Interviewer: What surface does this antibody Fv cover?

Designer: A patch of strands and adjoining loops on the FAD-binding domain of maize nitrate reductase [NADH] 1. It mixes valines and prolines with basic side chains and accessible backbone.

Interviewer: The target sequence is: REKIHCRLVGKKELSRDVRLFRFSLPSPDQVLGLPIGKHIFVCASIEGKLCMRAYTPTSMVDEIGHFDLLVKVYFKNEHPKFPNGGLMTQYLDSLPVGSYIDVKGPLGHVEYT

The starting antibody is: VH: QVQLQESGPGLVKPSETLSLTCTVSGFSVEDYALHWVRQAPGKGLEWLGVIAIFGATNYNTPFTSRLTISVDTSKNQFSLKLSSVTAADTAVYYCARDDRSSFDHWGQGTLVTVSS VL: EIVLTQSPDFQSVTPKEKVTITCRASQSVYSYLHWYQQKPDQSPKLLIKHAKTLESGIPSRFSGSGSGTDFTLTINSLEAEDAATYYCQQNYKGHATFGQGTKLEIK

Predicted complex (target, then binder):
Amino acid sequence: REKIHCRLVGKKELSRDVRLFRFSLPSPDQVLGLPIGKHIFVCASIEGKLCMRAYTPTSMVDEIGHFDLLVKVYFKNEHPKFPNGGLMTQYLDSLPVGSYIDVKGPLGHVEYT
Amino acid sequence: QVQLQESGPGLVKPSETLSLTCTVSGFSVEDYALHWVRQAPGKGLEWLGVIAIFGATNYNTPFTSRLTISVDTSKNQFSLKLSSVTAADTAVYYCARDDRSSFDHWGQGTLVTVSS
Amino acid sequence: EIVLTQSPDFQSVTPKEKVTITCRASQSVYSYLHWYQQKPDQSPKLLIKHAKTLESGIPSRFSGSGSGTDFTLTINSLEAEDAATYYCQQNYKGHATFGQGTKLEIK
């Protein structure tokens, strides 16, 4: 399945550990086209290992040129049972605006409008 | 028609704060990342910083202590403040719109001279 | 920080000739490399976006190529109006940088 490169264009701190991320799609006329109940995979190399995590965008299905993720960040050393926290969520929180992520999903099965 | 235009004082005294405004039309400042770039006379382009959608900023390293970029959505404007200026800050200042990493629209530029 | 190095710094060129300008990045920027033209006393104008895509309204004699670290702007059959300074720019990690510029003059 083909990866697309999406640019982090907005980041909003909703609370101490919750973020709203806006990612632009490769084309301004593109829609994510994600069917209800489906998800995308965010792909990243973290500490030398390939990581993939599923996310369901919170943006409306008809939003053009972007999608949004609502993410709870699981920080290190906040819970004894999970000393390393959530690797992917910490990675996303560490990205400066303007960075790119790789996204896989059902995009190849949906018409662009 | 997408347009950006810089405005502000053309002359600033050393140690004071340089303050510029970019007024945009044909799009909302809420929908694009917006940049400031400058060019000293006879020199190349120097990126200063960006304000992103939702207001996050990123500044070029030499300017992190002196630069503030902010947005006013009610006026469809964004602005630059550069404190403690010296003659080295004399330049033409441009605002630019970021669309999928390229700067597709630029203001006309405004010359700011720092002089006693 | 990603440093962009252009070559040459300066070139004097006869009209209708082919001009090639290179831009080398200190680390990969994939395809997020853009080219701008700046004429004296004017703001920069976007020519090529994403290494290879011609911006709307730009003459087809301009083309771009490359990916990763090595990029080229080509002007096929130079015209007098192309006398300008050309800059490459990357904006891959949210910290934009420009090349030092290449000045083209007409002989």

How should I read the results?

Designer: Every structure and binding change here is a computational prediction, not an observation. Antibody residues carry HC for heavy chain or LC for light chain, numbered sequentially along each; all others belong to the target. Each candidate is made from, and compared with, the best design so far, called the parent.

Interviewer: What happens with HC Ser101 to Asn?

Designer: It ranks slightly better and becomes the parent. In CDR-H3, serine rests against target Arg7, whereas asparagine hydrogen-bonds to target Tyr100, plausibly helped by its longer reach. HC Ile53 also gains a backbone hydrogen bond with Lys11, while LC Asn91 loses its bonds to Arg7, which may limit the benefit.

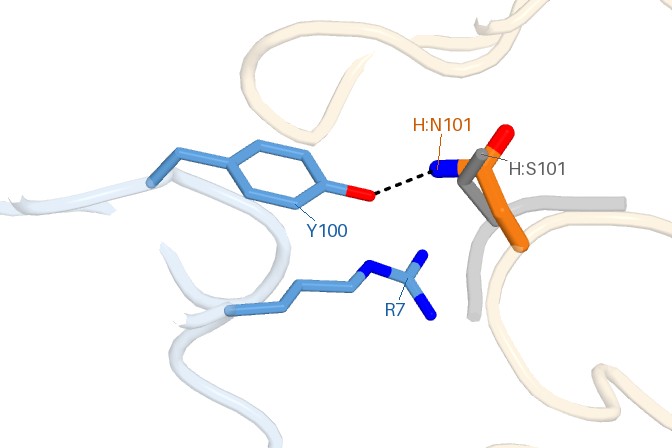
HC Ser101 to Asn beside target Arg7 and Tyr100, with the old side chain gray, the new one orange and target residues blue. These views use one predicted model apiece and draw its polar contacts as dashes; a bond that most other predictions lack is treated as absent in the text.

Interviewer: And HC Ala52 to Ile?

Designer: Computed binding goes down sharply. This CDR-H2 alanine sits against target Val97, and isoleucine reaches Val9 and Gly10 as well. Despite the extra contact, I suspect its branched bulk crowds the place where the loop pairs with the target's backbone.

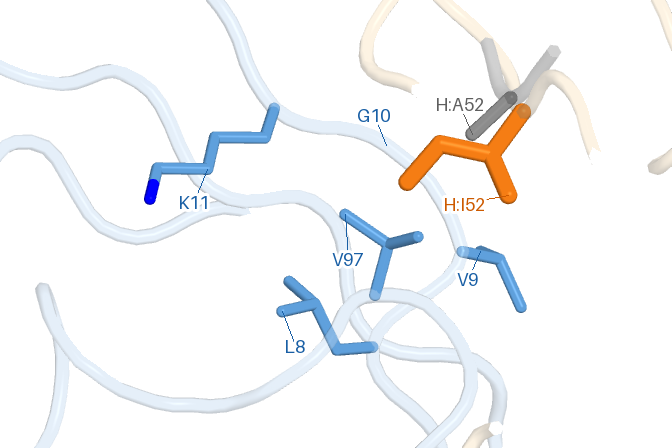
HC Ala52 to Ile near target Val9, Gly10 and Val97.

Interviewer: What about HC Ala52 to Leu with LC Tyr32 to Val?

Designer: That candidate is far less likely to bind, by the model. The parent's alanine touches Val97 and its CDR-L1 tyrosine lies against target Tyr100, but the candidate has no reliable predicted arrangement. Crowding or lost aromatic contact could be responsible; the effects cannot be separated.

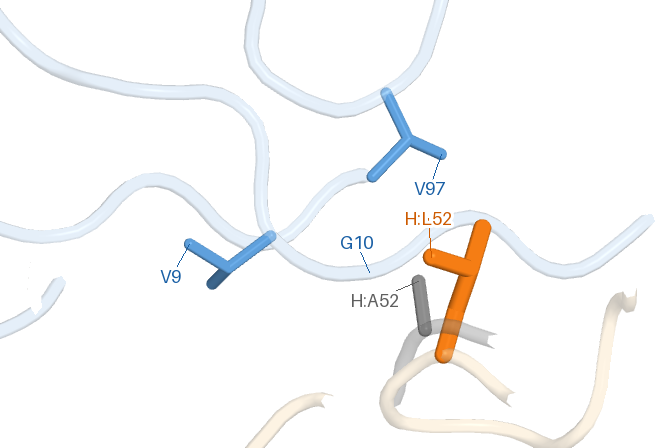
HC Ala52 to Leu near target Val9, Gly10 and Val97.

Interviewer: How does HC Asn58 to Met fare?

Designer: It ranks worse. The CDR-H2 asparagine only grazes Pro96 and Val97, while methionine settles onto Pro96. HC Arg100 also loses its hydrogen bond to the Gly65 backbone, but the contacts do not clearly explain the decline.

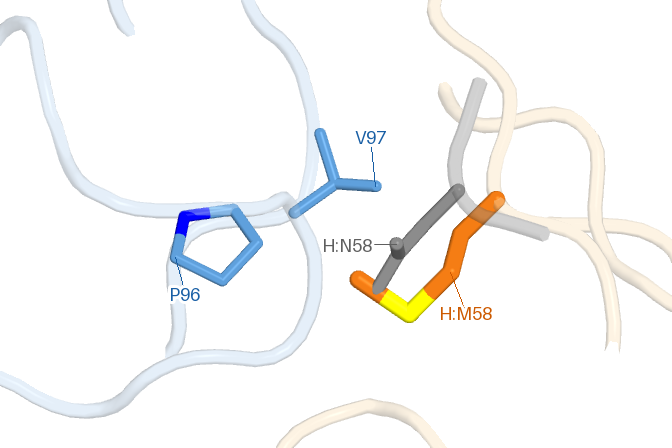
HC Asn58 to Met beside target Pro96 and Val97.

Interviewer: What does HC Phe54 to Leu do?

Designer: Computed binding stays about level, so phenylalanine remains. Its ring extends from CDR-H2 across Gly10, Lys11, Lys12, Leu20 and Arg22. Leucine keeps all but Arg22, suggesting that hydrophobic coverage matters more here than aromaticity.

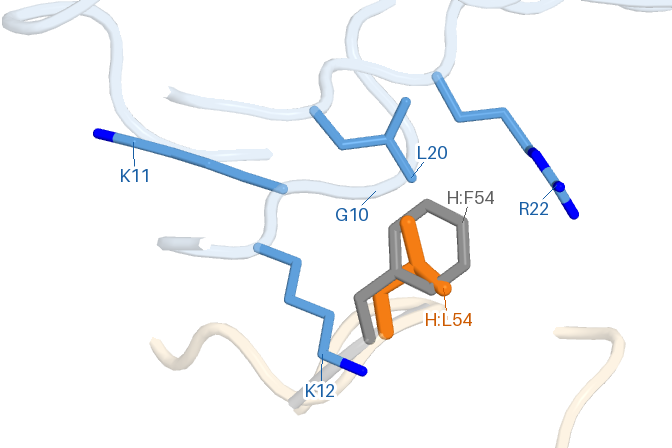
HC Phe54 to Leu among target Gly10, Lys11, Lys12, Leu20 and Arg22.

Interviewer: And HC Asp98 to Tyr together with LC Gly94 to His?

Designer: The pair is predicted to weaken binding greatly. In the parent, the CDR-H3 aspartate forms a salt bridge with Arg7, and the CDR-L3 glycine bonds backbone to backbone with target Gly98. The model cannot place this candidate with confidence. Removing the charge, enlarging the glycine or both may be to blame.

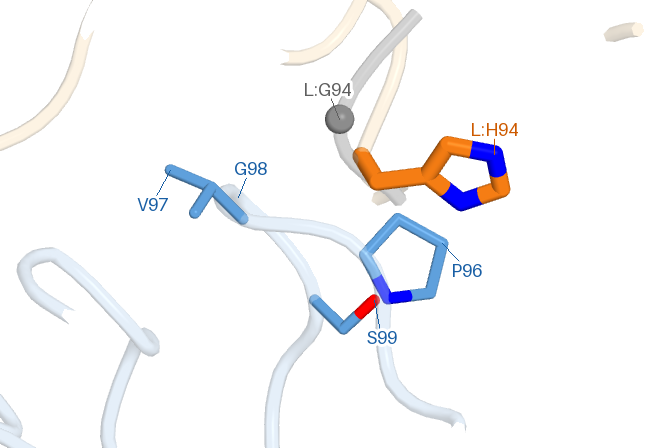
LC Gly94 to His near target Pro96, Val97, Gly98 and Ser99.

Interviewer: What comes of HC Arg100 to Gln?

Designer: It ranks about the same and is not kept. This CDR-H3 arginine hydrogen-bonds to the backbone of Leu25 and Gly65 and leans on Pro28. Glutamine retains only the proline contact, while HC Asn101 picks up Arg7. Those hydrogen bonds seem to add little, perhaps because water can replace them.

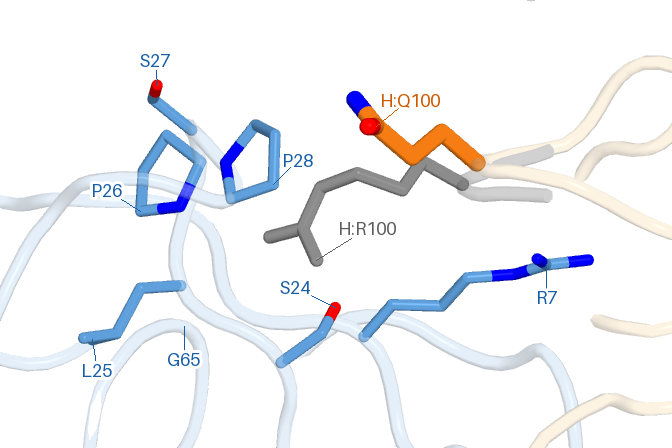
HC Arg100 to Gln near target Leu25, Pro28 and Gly65.

Interviewer: How about LC Gly94 to Ser?

Designer: Computed binding goes down. Serine touches Pro96, but the backbone bond to target Gly98 disappears, and new contacts elsewhere, including with His5, do not compensate. Glycine may permit a backbone shape or close approach that even a small side chain hinders.

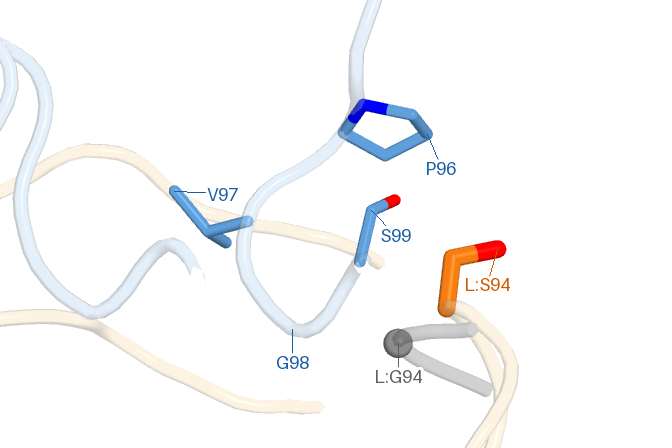
LC Gly94 to Ser beside target Pro96 and Gly98.

Interviewer: And HC Ala56 to Gln?

Designer: The ranking hardly moves, so the parent stands. The CDR-H2 alanine just brushes Lys11 and Val97, and glutamine contacts both more fully. That gain may be offset as HC Ile53 loses its backbone bond to Lys11 and LC Tyr92 leaves target Tyr100.

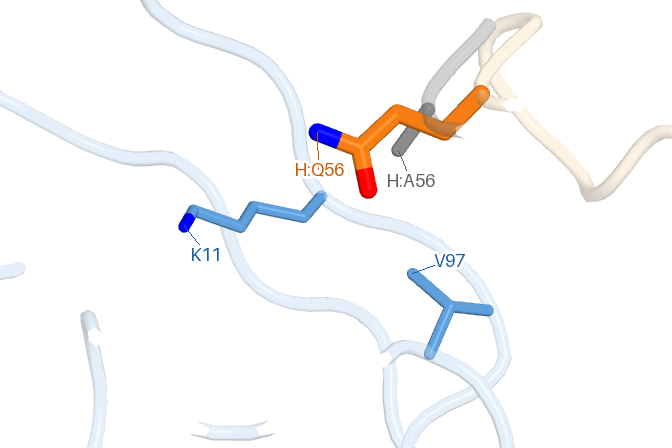
HC Ala56 to Gln beside target Lys11 and Val97.

Interviewer: What about HC Ile53 to Gln with HC Ser102 to Tyr?

Designer: This candidate is more likely to bind, by the model, and both replacements carry forward. In CDR-H2, glutamine preserves isoleucine's backbone bonds with Val9 and Lys11 and its contact with Val9. It adds a hydrogen bond to Arg22, a natural donor for an amide oxygen. Neither residue at HC position 102, in CDR-H3, touches the target steadily. The new bond is a plausible cause, but neither replacement is assessed alone.

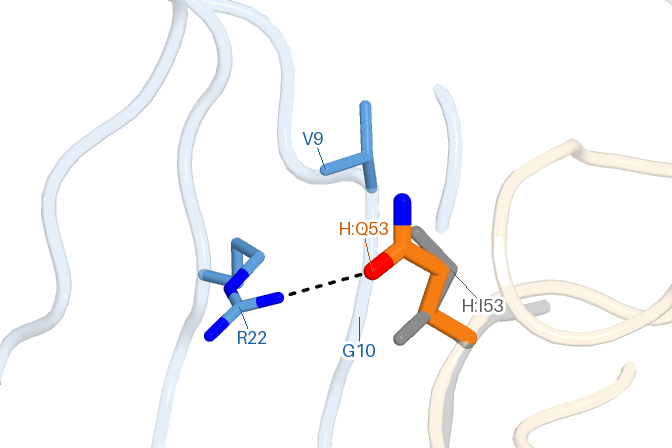
HC Ile53 to Gln near target Val9, Gly10 and Arg22.

Interviewer: On this parent, what does HC Arg100 to Gln do?

Designer: Predicted binding is again essentially unchanged, and arginine stays. Glutamine gives up the Leu25 backbone bond and the Ser27 contact but still meets Pro28. Positive charge appears dispensable here.

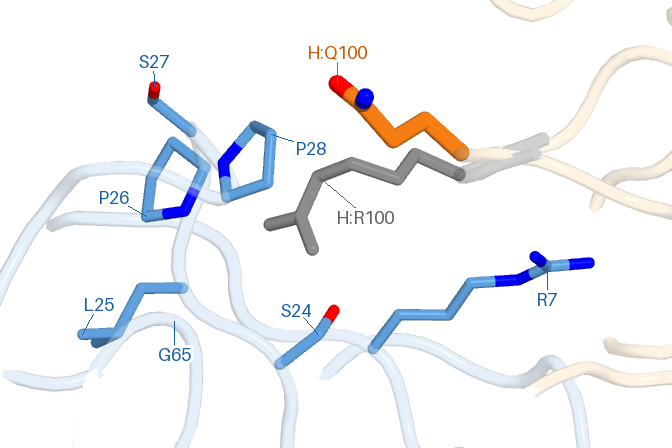
HC Arg100 to Gln near target Leu25, Ser27 and Pro28.

Interviewer: And LC Lys93 to Arg?

Designer: It ranks roughly level with the parent, which is retained. The CDR-L3 lysine skims Pro96, Gly98 and Ser99; arginine skims those and Val97. Neither engages firmly, which may explain the indifference, although HC Arg100 and LC Tyr92 lose contacts.

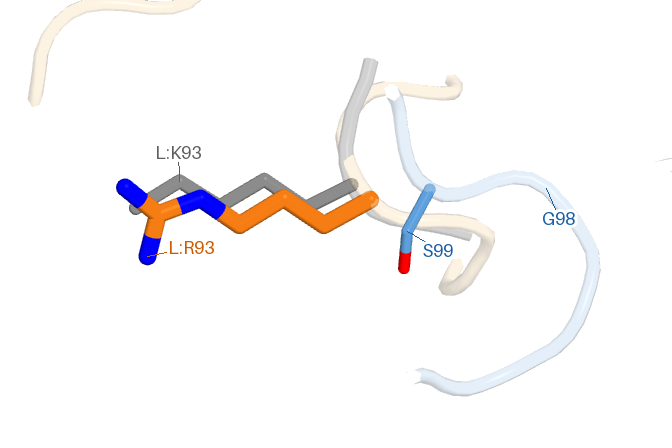
LC Lys93 to Arg beside target Gly98 and Ser99.

Interviewer: How does HC Ala56 to Trp fare?

Designer: It ranks far worse. In this parent alanine rests on Lys11, and tryptophan spreads onto Pro96 and Val97 too. Contacts shift elsewhere, with HC Asn101 losing its bond to target Tyr100. My inference is that accommodating the large ring disturbs the wider fit.

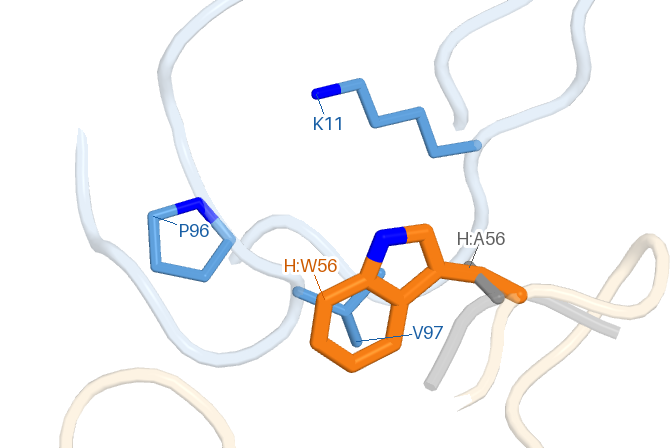
HC Ala56 to Trp near target Lys11, Pro96 and Val97.

Interviewer: What happens with HC Ala33 to Leu?

Designer: Computed binding goes up slightly, making this the parent. The CDR-H1 alanine has no lasting target contact, while leucine reaches Val9, and HC Asn58 now meets Pro96. The longer side chain probably fills spare room beside a hydrophobic surface.

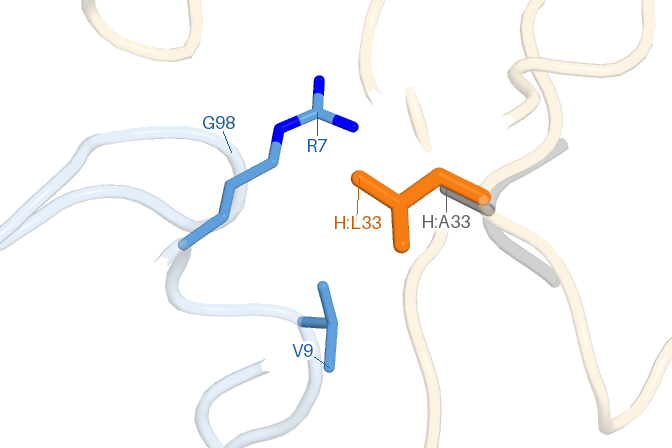
HC Ala33 to Leu near target Arg7, Val9 and Gly98.

Interviewer: And HC Ala56 to Ile with LC Lys93 to His?

Designer: The model finds it about as likely to bind, so neither is adopted. Isoleucine extends alanine's Lys11 contact to Gly10 and Val97, while histidine loses lysine's faint contacts. LC Tyr30 and LC Tyr32 also reach His5. Both replacements could be neutral, or their effects could cancel.

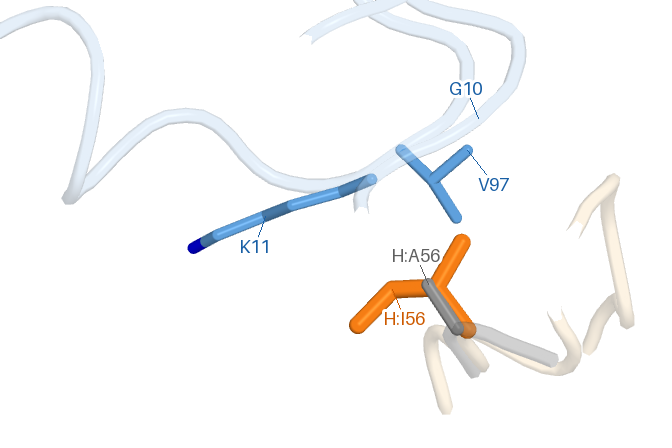
HC Ala56 to Ile near target Gly10, Lys11 and Val97.

Interviewer: Which design comes out best overall?

Designer: The one combining HC Ala33 to Leu, HC Ile53 to Gln, HC Ser101 to Asn and HC Ser102 to Tyr. It ranks far better than the start, and its interface is confidently predicted.

Its sequence is: VH: QVQLQESGPGLVKPSETLSLTCTVSGFSVEDYLLHWVRQAPGKGLEWLGVIAQFGATNYNTPFTSRLTISVDTSKNQFSLKLSSVTAADTAVYYCARDDRNYFDHWGQGTLVTVSS VL: EIVLTQSPDFQSVTPKEKVTITCRASQSVYSYLHWYQQKPDQSPKLLIKHAKTLESGIPSRFSGSGSGTDFTLTINSLEAEDAATYYCQQNYKGHATFGQGTKLEIK

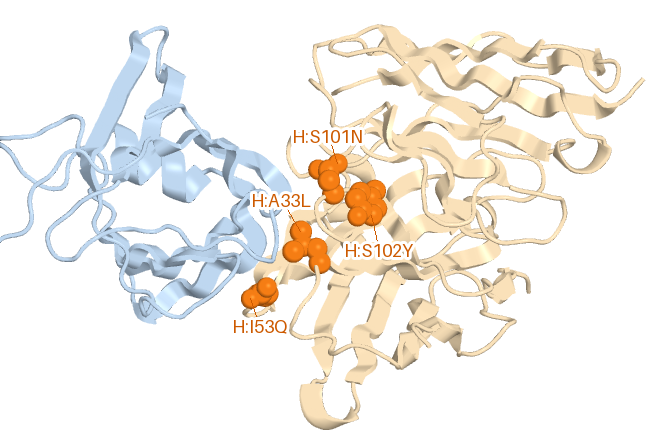
The whole final complex, with the target pale blue, the binder pale orange and side chains that differ from the start as orange spheres.

Interviewer: So what does this target want from a binder?

Designer: The predictions favor a CDR-H2 that pairs with the backbone of Val9 and Lys11, with HC Gln53 offering an amide to Arg22. Around it they favor hydrophobic side chains sized to the space: phenylalanine or leucine at HC 54, leucine at HC 33 against Val9, and a small alanine at HC 52 against Val97.

Target Tyr100 takes a hydrogen bond from HC Asn101 and aromatic contact from LC Tyr32 and LC Tyr92, while Arg7 pairs with acidic HC Asp98. These look worth preserving, though LC Tyr32 and HC Asp98 change only alongside other replacements, and LC Tyr92 is never varied. HC 100 tolerates glutamine, and LC 93 arginine.

The predictions argue against bulk at HC 52, tryptophan at HC 56, methionine at HC 58 and replacing LC Gly94. They favor added contact only where there appears to be room and the backbone pairing survives.